# Reading the interface of a minibinder for a NIPSNAP protein

The target was a NIPSNAP domain-containing protein from Flavobacteriales, possibly a single domain of it.

Target sequence: MKRIQLIYLLFIILFASCSNPPESNQFTSSKEVYEMRVYYTFDGKFNDIISRFENHTIHLFEKHGFTNVGYWTTTKRDSTSFADKFVFQNNGRDALVYIVSFKDMESRDASWDNFINDPEWIEVFETSRLNGPNS

Starting minibinder: QKNPNADVPAVLKPIKKAAKVVLELQENFEPVSPLGSKKLQALLLEAAANAGEDDDDEEFEFLDDDDDIA

Backbone model:
Amino acid sequence: MKRIQLIYLLFIILFASCSNPPESNQFTSSKEVYEMRVYYTFDGKFNDIISRFENHTIHLFEKHGFTNVGYWTTTKRDSTSFADKFVFQNNGRDALVYIVSFKDMESRDASWDNFINDPEWIEVFETSRLNGPNS
Amino acid sequence: QKNPNADVPAVLKPIKKAAKVVLELQENFEPVSPLGSKKLQALLLEAAANAGEDDDDEEFEFLDDDDDIA
């Protein structure tokens, strides 16, 4: 190992900036953002919001750089699952729960802004609320 | 309620919390749309690897102010 260590040290000088730490050592590559949203629905509106997501919102999220992680309903939610202190206000209402992710917070902000201002989304949103809000 | 993100723990901490939440949702609630599940599967694997680990932080930032954004 003595002679190999000497040769290895010489190559490390040429190589040290990118060989061992593949990350930028500023931990910027670990900025992934997960966002959870809970949409408690008004009585009679649960199927409307689910349909909006399945037919429009999920696809529009992909168009604008969201990563769709998962979508769930709480129509049969045990109030003891993961407590209301960090996820839900358990009031017996039906809810849509979903998780999306982004590379970083800047990407998250840009993706939401682009999505909200997309004319395709604006039409979907206005149309789905013609009989009042869903949530 | 901001986590000081001076180093990696704050970012990794959100992924561990997201994995735990995803596992609970997957086990207890009805999936609406089983999308392509590579990210979901990655989170479920992460949750299994961290089973029993206590995560007492509430660093998963919830934006509950605007339910109409999507």

All structures, and all judgments of whether a change helped binding, were computed rather than measured.

## 1. Positions 8 and 63

The first variant replaced V with A at position 8 and L with S at position 63. Interaction with the target was predicted to be essentially unaffected, so the starting sequence remained the working design.

Neither side chain at binder position 8 held a steady contact. In a loop, L63 had only grazed target E35, R37 and R108, and S63 similarly grazed M36, R37 and V38. These larger side chains apparently had little to lose.

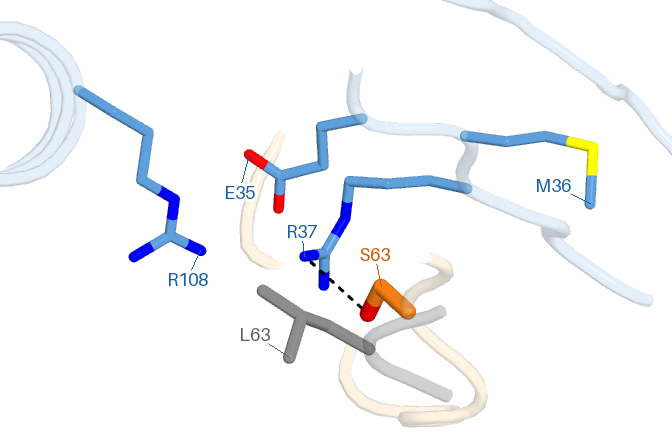
L to S at position 63 near target E35, M36, R37 and R108, with the old side chain gray, the new one orange and target residues blue. In every panel, a dashed line is a polar contact in that particular model; the text counts only contacts that most of the models share.

## 2. Positions 15 and 62

The replacements were I to Y at position 15 and F to Y at position 62. Per the model, they probably left recognition intact, and they were not kept.

Binder I15, in the first helix, had rested against target Y34, and F62 against target M36 and F86. Neither tyrosine found a steady partner. The pose shifted, however, bringing binder P9 against target R37 and binder L12 against target Y34 and M36, which may have offset the losses.

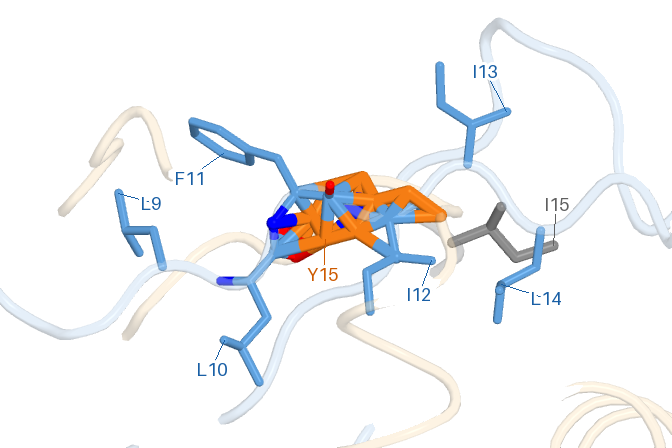
I to Y at position 15, with the old binder laid onto the new pose and target L9, L10, F11, I12, I13 and L14 drawn.

## 3. Positions 10 and 68

This variant changed A to V at position 10 and D to E at position 68. As a result, predicted affinity was gained, and it became the working design.

The pose shifted. In the binder's strand, where A10 had lacked a steady contact, V10 formed a backbone hydrogen bond with target M36 and nestled against M36 and F86. Valine's branched side chain generally suits strands. In the tail, E68 kept the aspartate's contact with target F125 and salt bridge to R129, while adding a salt bridge to R52 and hydrogen bonding to S135, plausibly through its longer reach. Either replacement could have driven the gain.

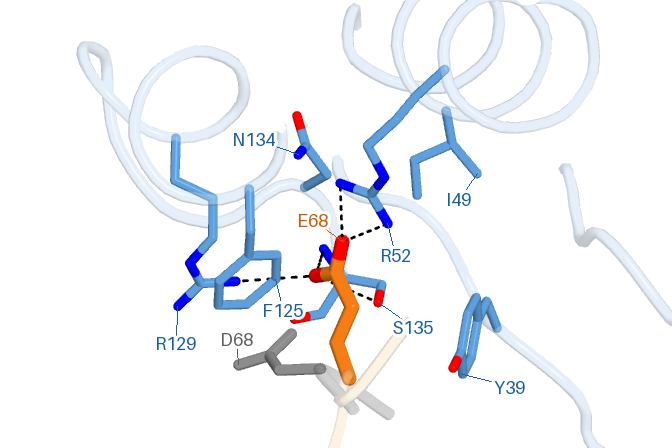
D to E at position 68 among target Y39, I49, R52, F125, R129, N134 and S135.

## 4. Positions 26 and 39

Next came Q to H at position 26 and K to I at position 39. Predicted affinity fell relative to the working design, and both were discarded.

Binder Q26, in the first helix, had hydrogen-bonded to target W72, which histidine merely brushed. In the second helix, K39 had formed a salt bridge with target E32 and lain along Y34, T67 and V69. Isoleucine retained only T67 and V69. Lysine offers both a long nonpolar stem and a charged tip, a combination that may suit this patch, though Q26 could equally have mattered.

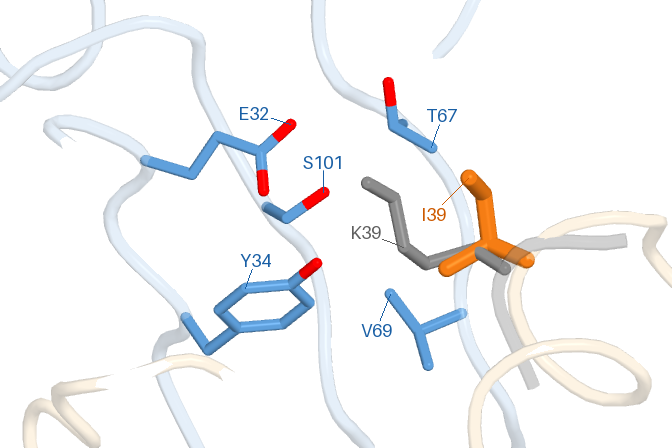
K to I at position 39 beside target E32, Y34, T67, V69 and S101.

## 5. Positions 6 and 9

The replacements were A to K at position 6 and P to T at position 9. Under this variant, interaction was predicted to be favoured, and both were carried forward.

Binder K6 only skimmed target Y40, where alanine had made no steady contact. In the strand, T9 preserved proline's contacts with target E35 and R37 and added a hydrogen bond to R37. Threonine supplies a hydroxyl and the backbone NH that proline lacks, making it the likelier contributor, although it was not tested alone. Nearby, binder N5 gained a hydrogen bond to target N91, and binder V10 traded target F86 for V87.

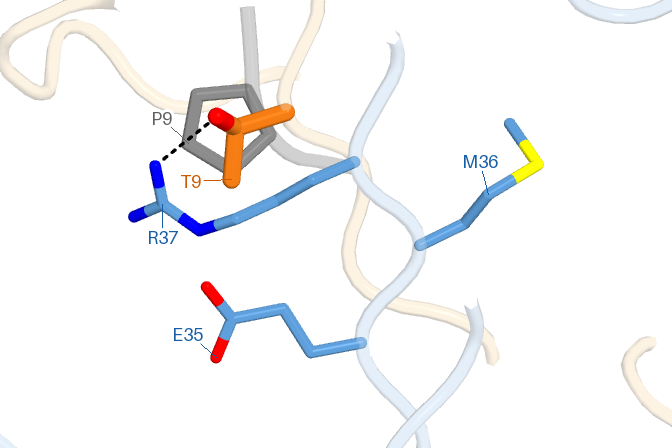
P to T at position 9 alongside target E35, M36 and R37.

## 6. Positions 12 and 26

This variant changed L to N at position 12 and Q to S at position 26. Per the model, it probably impaired recognition, and the working design stood.

Binder N12 kept the backbone hydrogen bond with target Y34 but lost leucine's side-chain packing there. Likewise, binder S26 still hydrogen-bonded to target W72 but no longer lay against it. Losing nonpolar contact with these aromatic residues may have been the cost, since the hydrogen bonds at both positions survived.

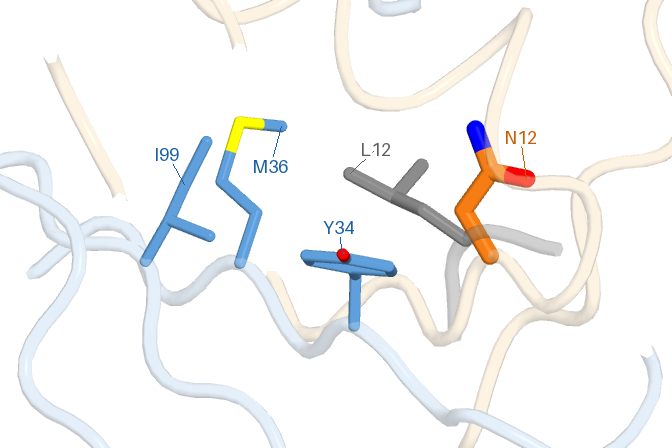
L to N at position 12 near target Y34, M36 and I99.

## 7. Positions 8 and 13

Here the replacements were V to I at position 8 and K to L at position 13. Predicted affinity was neither gained nor lost, and neither was adopted.

The pose shifted. Binder V8 had paired through its backbone with target V38, whereas I8 leaned on Y39, and binder T9 took over the pairing. Binder K13 had scarcely reached target E32, but L13 gained packing and a backbone hydrogen bond with Y34. The strand seemed to have slid into a comparably good register.

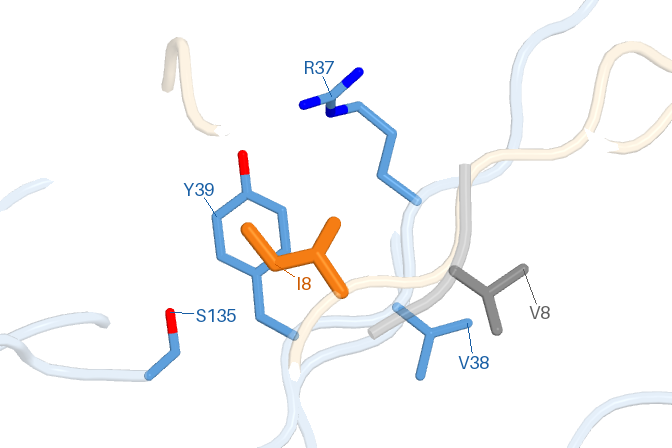
V to I at position 8, with the old binder laid onto the new pose and target R37, V38, Y39 and S135 drawn.

## 8. Positions 18 and 26

The next variant changed A to M at position 18 and Q to I at position 26. Its predicted affinity fell below that of the working design, so it was set aside.

In the first helix, M18 kept alanine's contact with target Y34 and also reached I99. Binder I26 lay against target W72 but could not hydrogen-bond through its side chain. Serine had kept only the bond and isoleucine only the packing, suggesting that glutamine's value lay in offering both. The partner replacements left that uncertain.

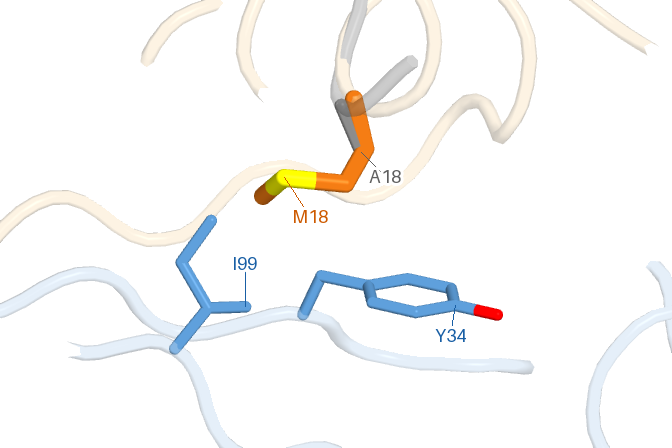
A to M at position 18 next to target Y34 and I99.

## 9. Positions 5 and 33

The replacements were N to D at position 5 and S to I at position 33. Under this variant, the predicted interaction was favoured, and it became the working design.

Binder D5 retained asparagine's contacts with target Y40 and N91 and added a salt bridge to R93. In the loop between the helices, S33 had only brushed target Y71, whereas I33 settled against I50, E54, I58 and Y71. That largely nonpolar surface plausibly suited isoleucine better than a small hydroxyl, though this variant could not apportion the gain.

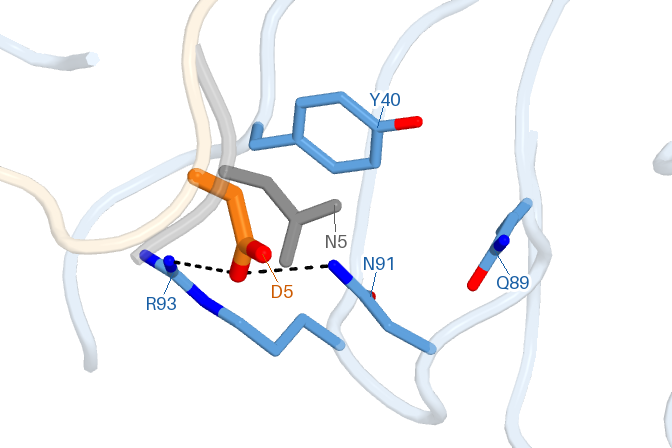
N to D at position 5 near target Y40, Q89, N91 and R93.

## 10. Positions 31 and 67

This variant changed P to V at position 31 and D to W at position 67. Per the model, recognition was probably severely impaired, and both were rejected.

Binder P31 had rested on target W72, and the backbone of binder D67 had hydrogen-bonded to target R37. The variant could not be placed reliably, so its contacts offered no explanation. Removing proline might have loosened the loop, or tryptophan might have crowded the tail.

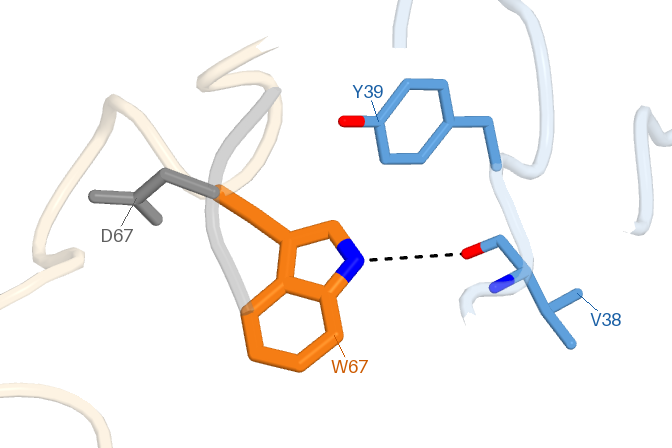
D to W at position 67 with target V38 and Y39.

## 11. Positions 58 and 60

Next were E to D at position 58 and F to Y at position 60. Predicted affinity was neither gained nor lost, and the working design was retained.

Neither acid at binder position 58 engaged the target steadily. Binder F60 had touched target F86 and V87, while Y60 kept only F86. The aromatic ring remained, and its added hydroxyl was apparently tolerated.

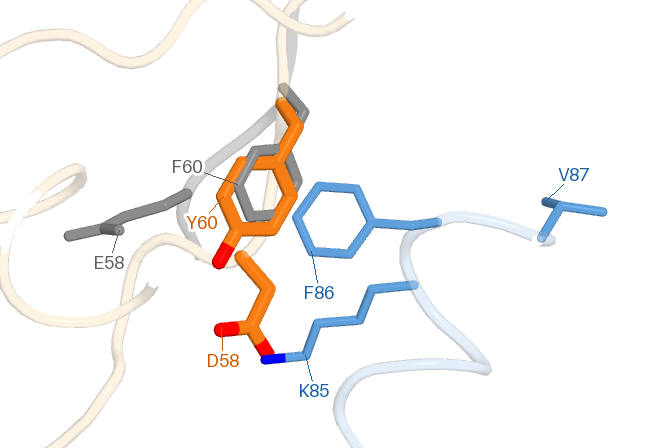
F to Y at position 60 and E to D at position 58, with target K85, F86 and V87.

## 12. Positions 2 and 7

The replacements were K to R at position 2 and D to N at position 7. Predicted affinity stayed level with the working design, and neither was kept.

Binder K2 had grazed target F42, and arginine found no steady contact. Binder N7 reproduced aspartate's packing against target V38 and Y39 and its hydrogen bonds to S135 and the Y40 backbone. Shape and hydrogen bonding thus seemed more relevant here than charge.

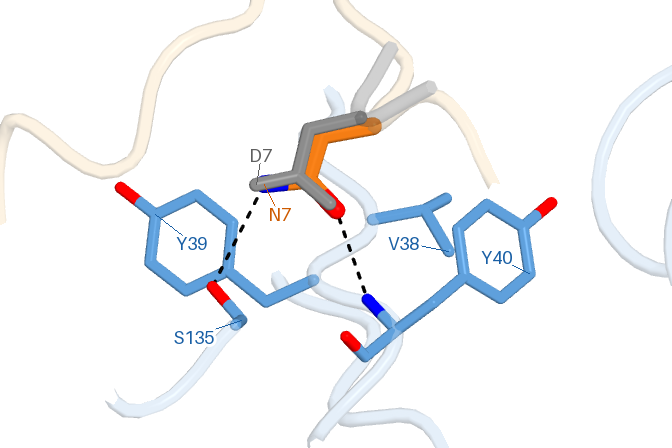
D to N at position 7 among target V38, Y39, Y40 and S135.

## 13. Positions 26 and 28

This variant changed Q to L at position 26 and N to Q at position 28. Interaction was predicted to be disfavoured, and it was dropped.

Like isoleucine earlier, binder L26 touched target W72 without hydrogen-bonding to it. At the end of the first helix, N28 had made a backbone hydrogen bond to target R77, whereas Q28 only skimmed R77 and S81. Either lost bond could have contributed.

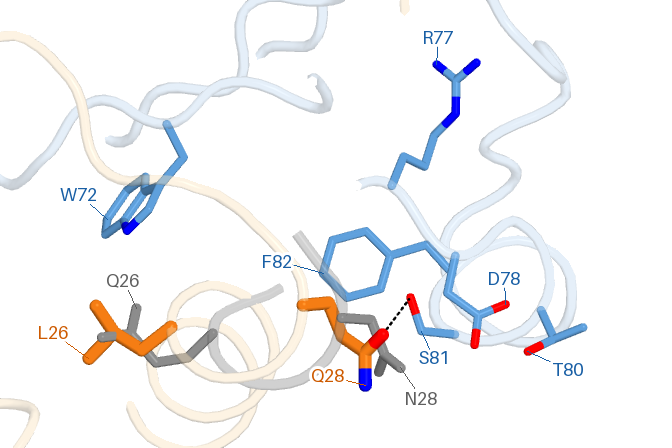
N to Q at position 28 and Q to L at position 26, with target W72, R77, D78, T80, S81 and F82.

## 14. Positions 26 and 70

The replacements were Q to A at position 26 and A to V at position 70. Per the model, they probably impaired recognition greatly, and neither was carried forward.

Binder A26 lost the hydrogen bond and nearly all contact with target W72. The binder's terminal A70 had sat against target F61, W112 and F115, with backbone hydrogen bonds to Y39, R52 and T57. Valine added packing against Y39 and F53 but lost the T57 bond. Its bulk may have disturbed the terminus in this aromatic pocket, compounding the loss at position 26.

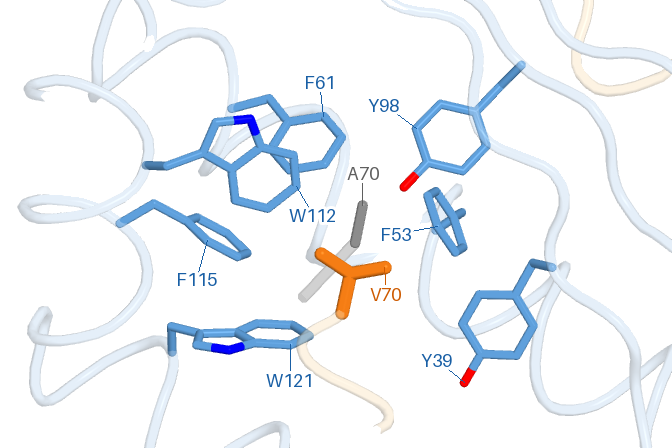
A to V at position 70 among target Y39, F53, F61, Y98, W112, F115 and W121.

## 15. Positions 29 and 43

This variant changed F to G at position 29 and L to F at position 43. A large amount of predicted affinity was lost, and the working design stood.

Binder F29 had lain against target W72, T74, A83 and F88, and L43, in the second helix, against target Y34. No trustworthy arrangement emerged for the variant. Glycine would remove a broad aromatic contact and make the loop more flexible, a plausible cause, but crowding by F43 could not be excluded.

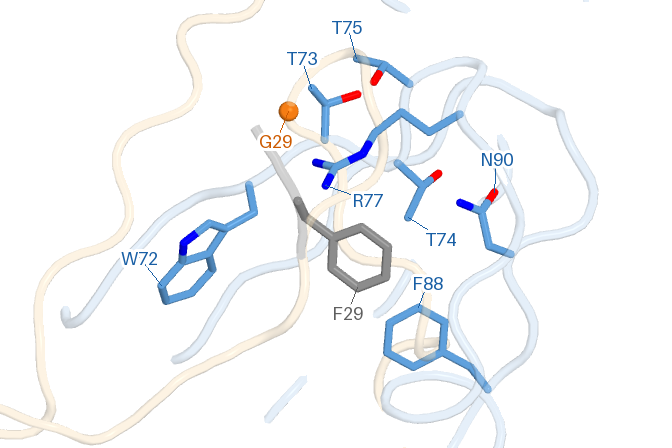
F to G at position 29, with the variant laid onto the earlier design's pose and target W72, T73, T74, T75, R77, F88 and N90 drawn.

## 16. Positions 5 and 55

The replacements were D to A at position 5 and D to E at position 55. Predicted affinity stayed level, and the working design was unchanged.

Binder position 55 made no steady contact with either acid. Binder A5 still touched target Y40 but gave up the hydrogen bond to N91 and the salt bridge to R93. These polar contacts therefore seemed dispensable, which pointed to I33 as the likelier source of the gain in variant 9.

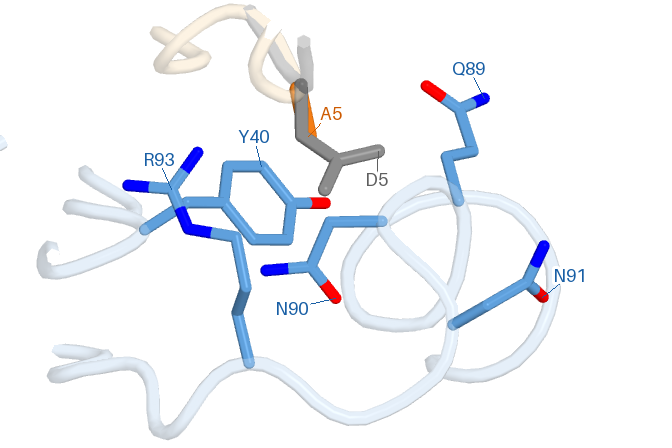
D to A at position 5 near target Y40, Q89, N90, N91 and R93.

## The resulting design

The best design was variant 9, which carried N to D at position 5, A to K at position 6, P to T at position 9, A to V at position 10, S to I at position 33 and D to E at position 68. It was predicted to bind far better than the start, with a confidently modelled interface.

Final sequence: QKNPDKDVTVVLKPIKKAAKVVLELQENFEPVIPLGSKKLQALLLEAAANAGEDDDDEEFEFLDDDDEIA

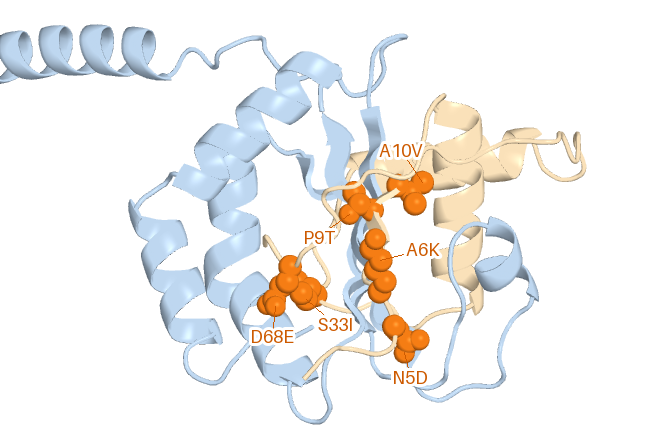
The whole final complex, with the target pale blue, the binder pale orange and side chains that differ from the start as orange spheres.

## What this target wants from a binder

Because replacements came in pairs, preferences at single positions remained inferences. The predictions favoured a binder strand paired with target Y34, M36 and V38, using branched T9 and V10 and a nonpolar L12 against target Y34.

Around target W72, they favoured retaining binder Q26, F29 and P31. Every variant that replaced Q26 did worse, consistent with a need for both reach and hydrogen bonding. They also favoured a hydrophobic I33 against target I50, I58 and Y71, and a long, positive K39 beside target E32. In the binder's tail, the preferred residues were a long acid at position 68, reaching target R52 and R129, and a small alanine at position 70.

Negative charge at binder positions 5 and 7 appeared optional. The predictions argued against stripping side chains from the contacts with target W72, making binder position 12 polar, or adding bulk at positions 43, 67 and 70.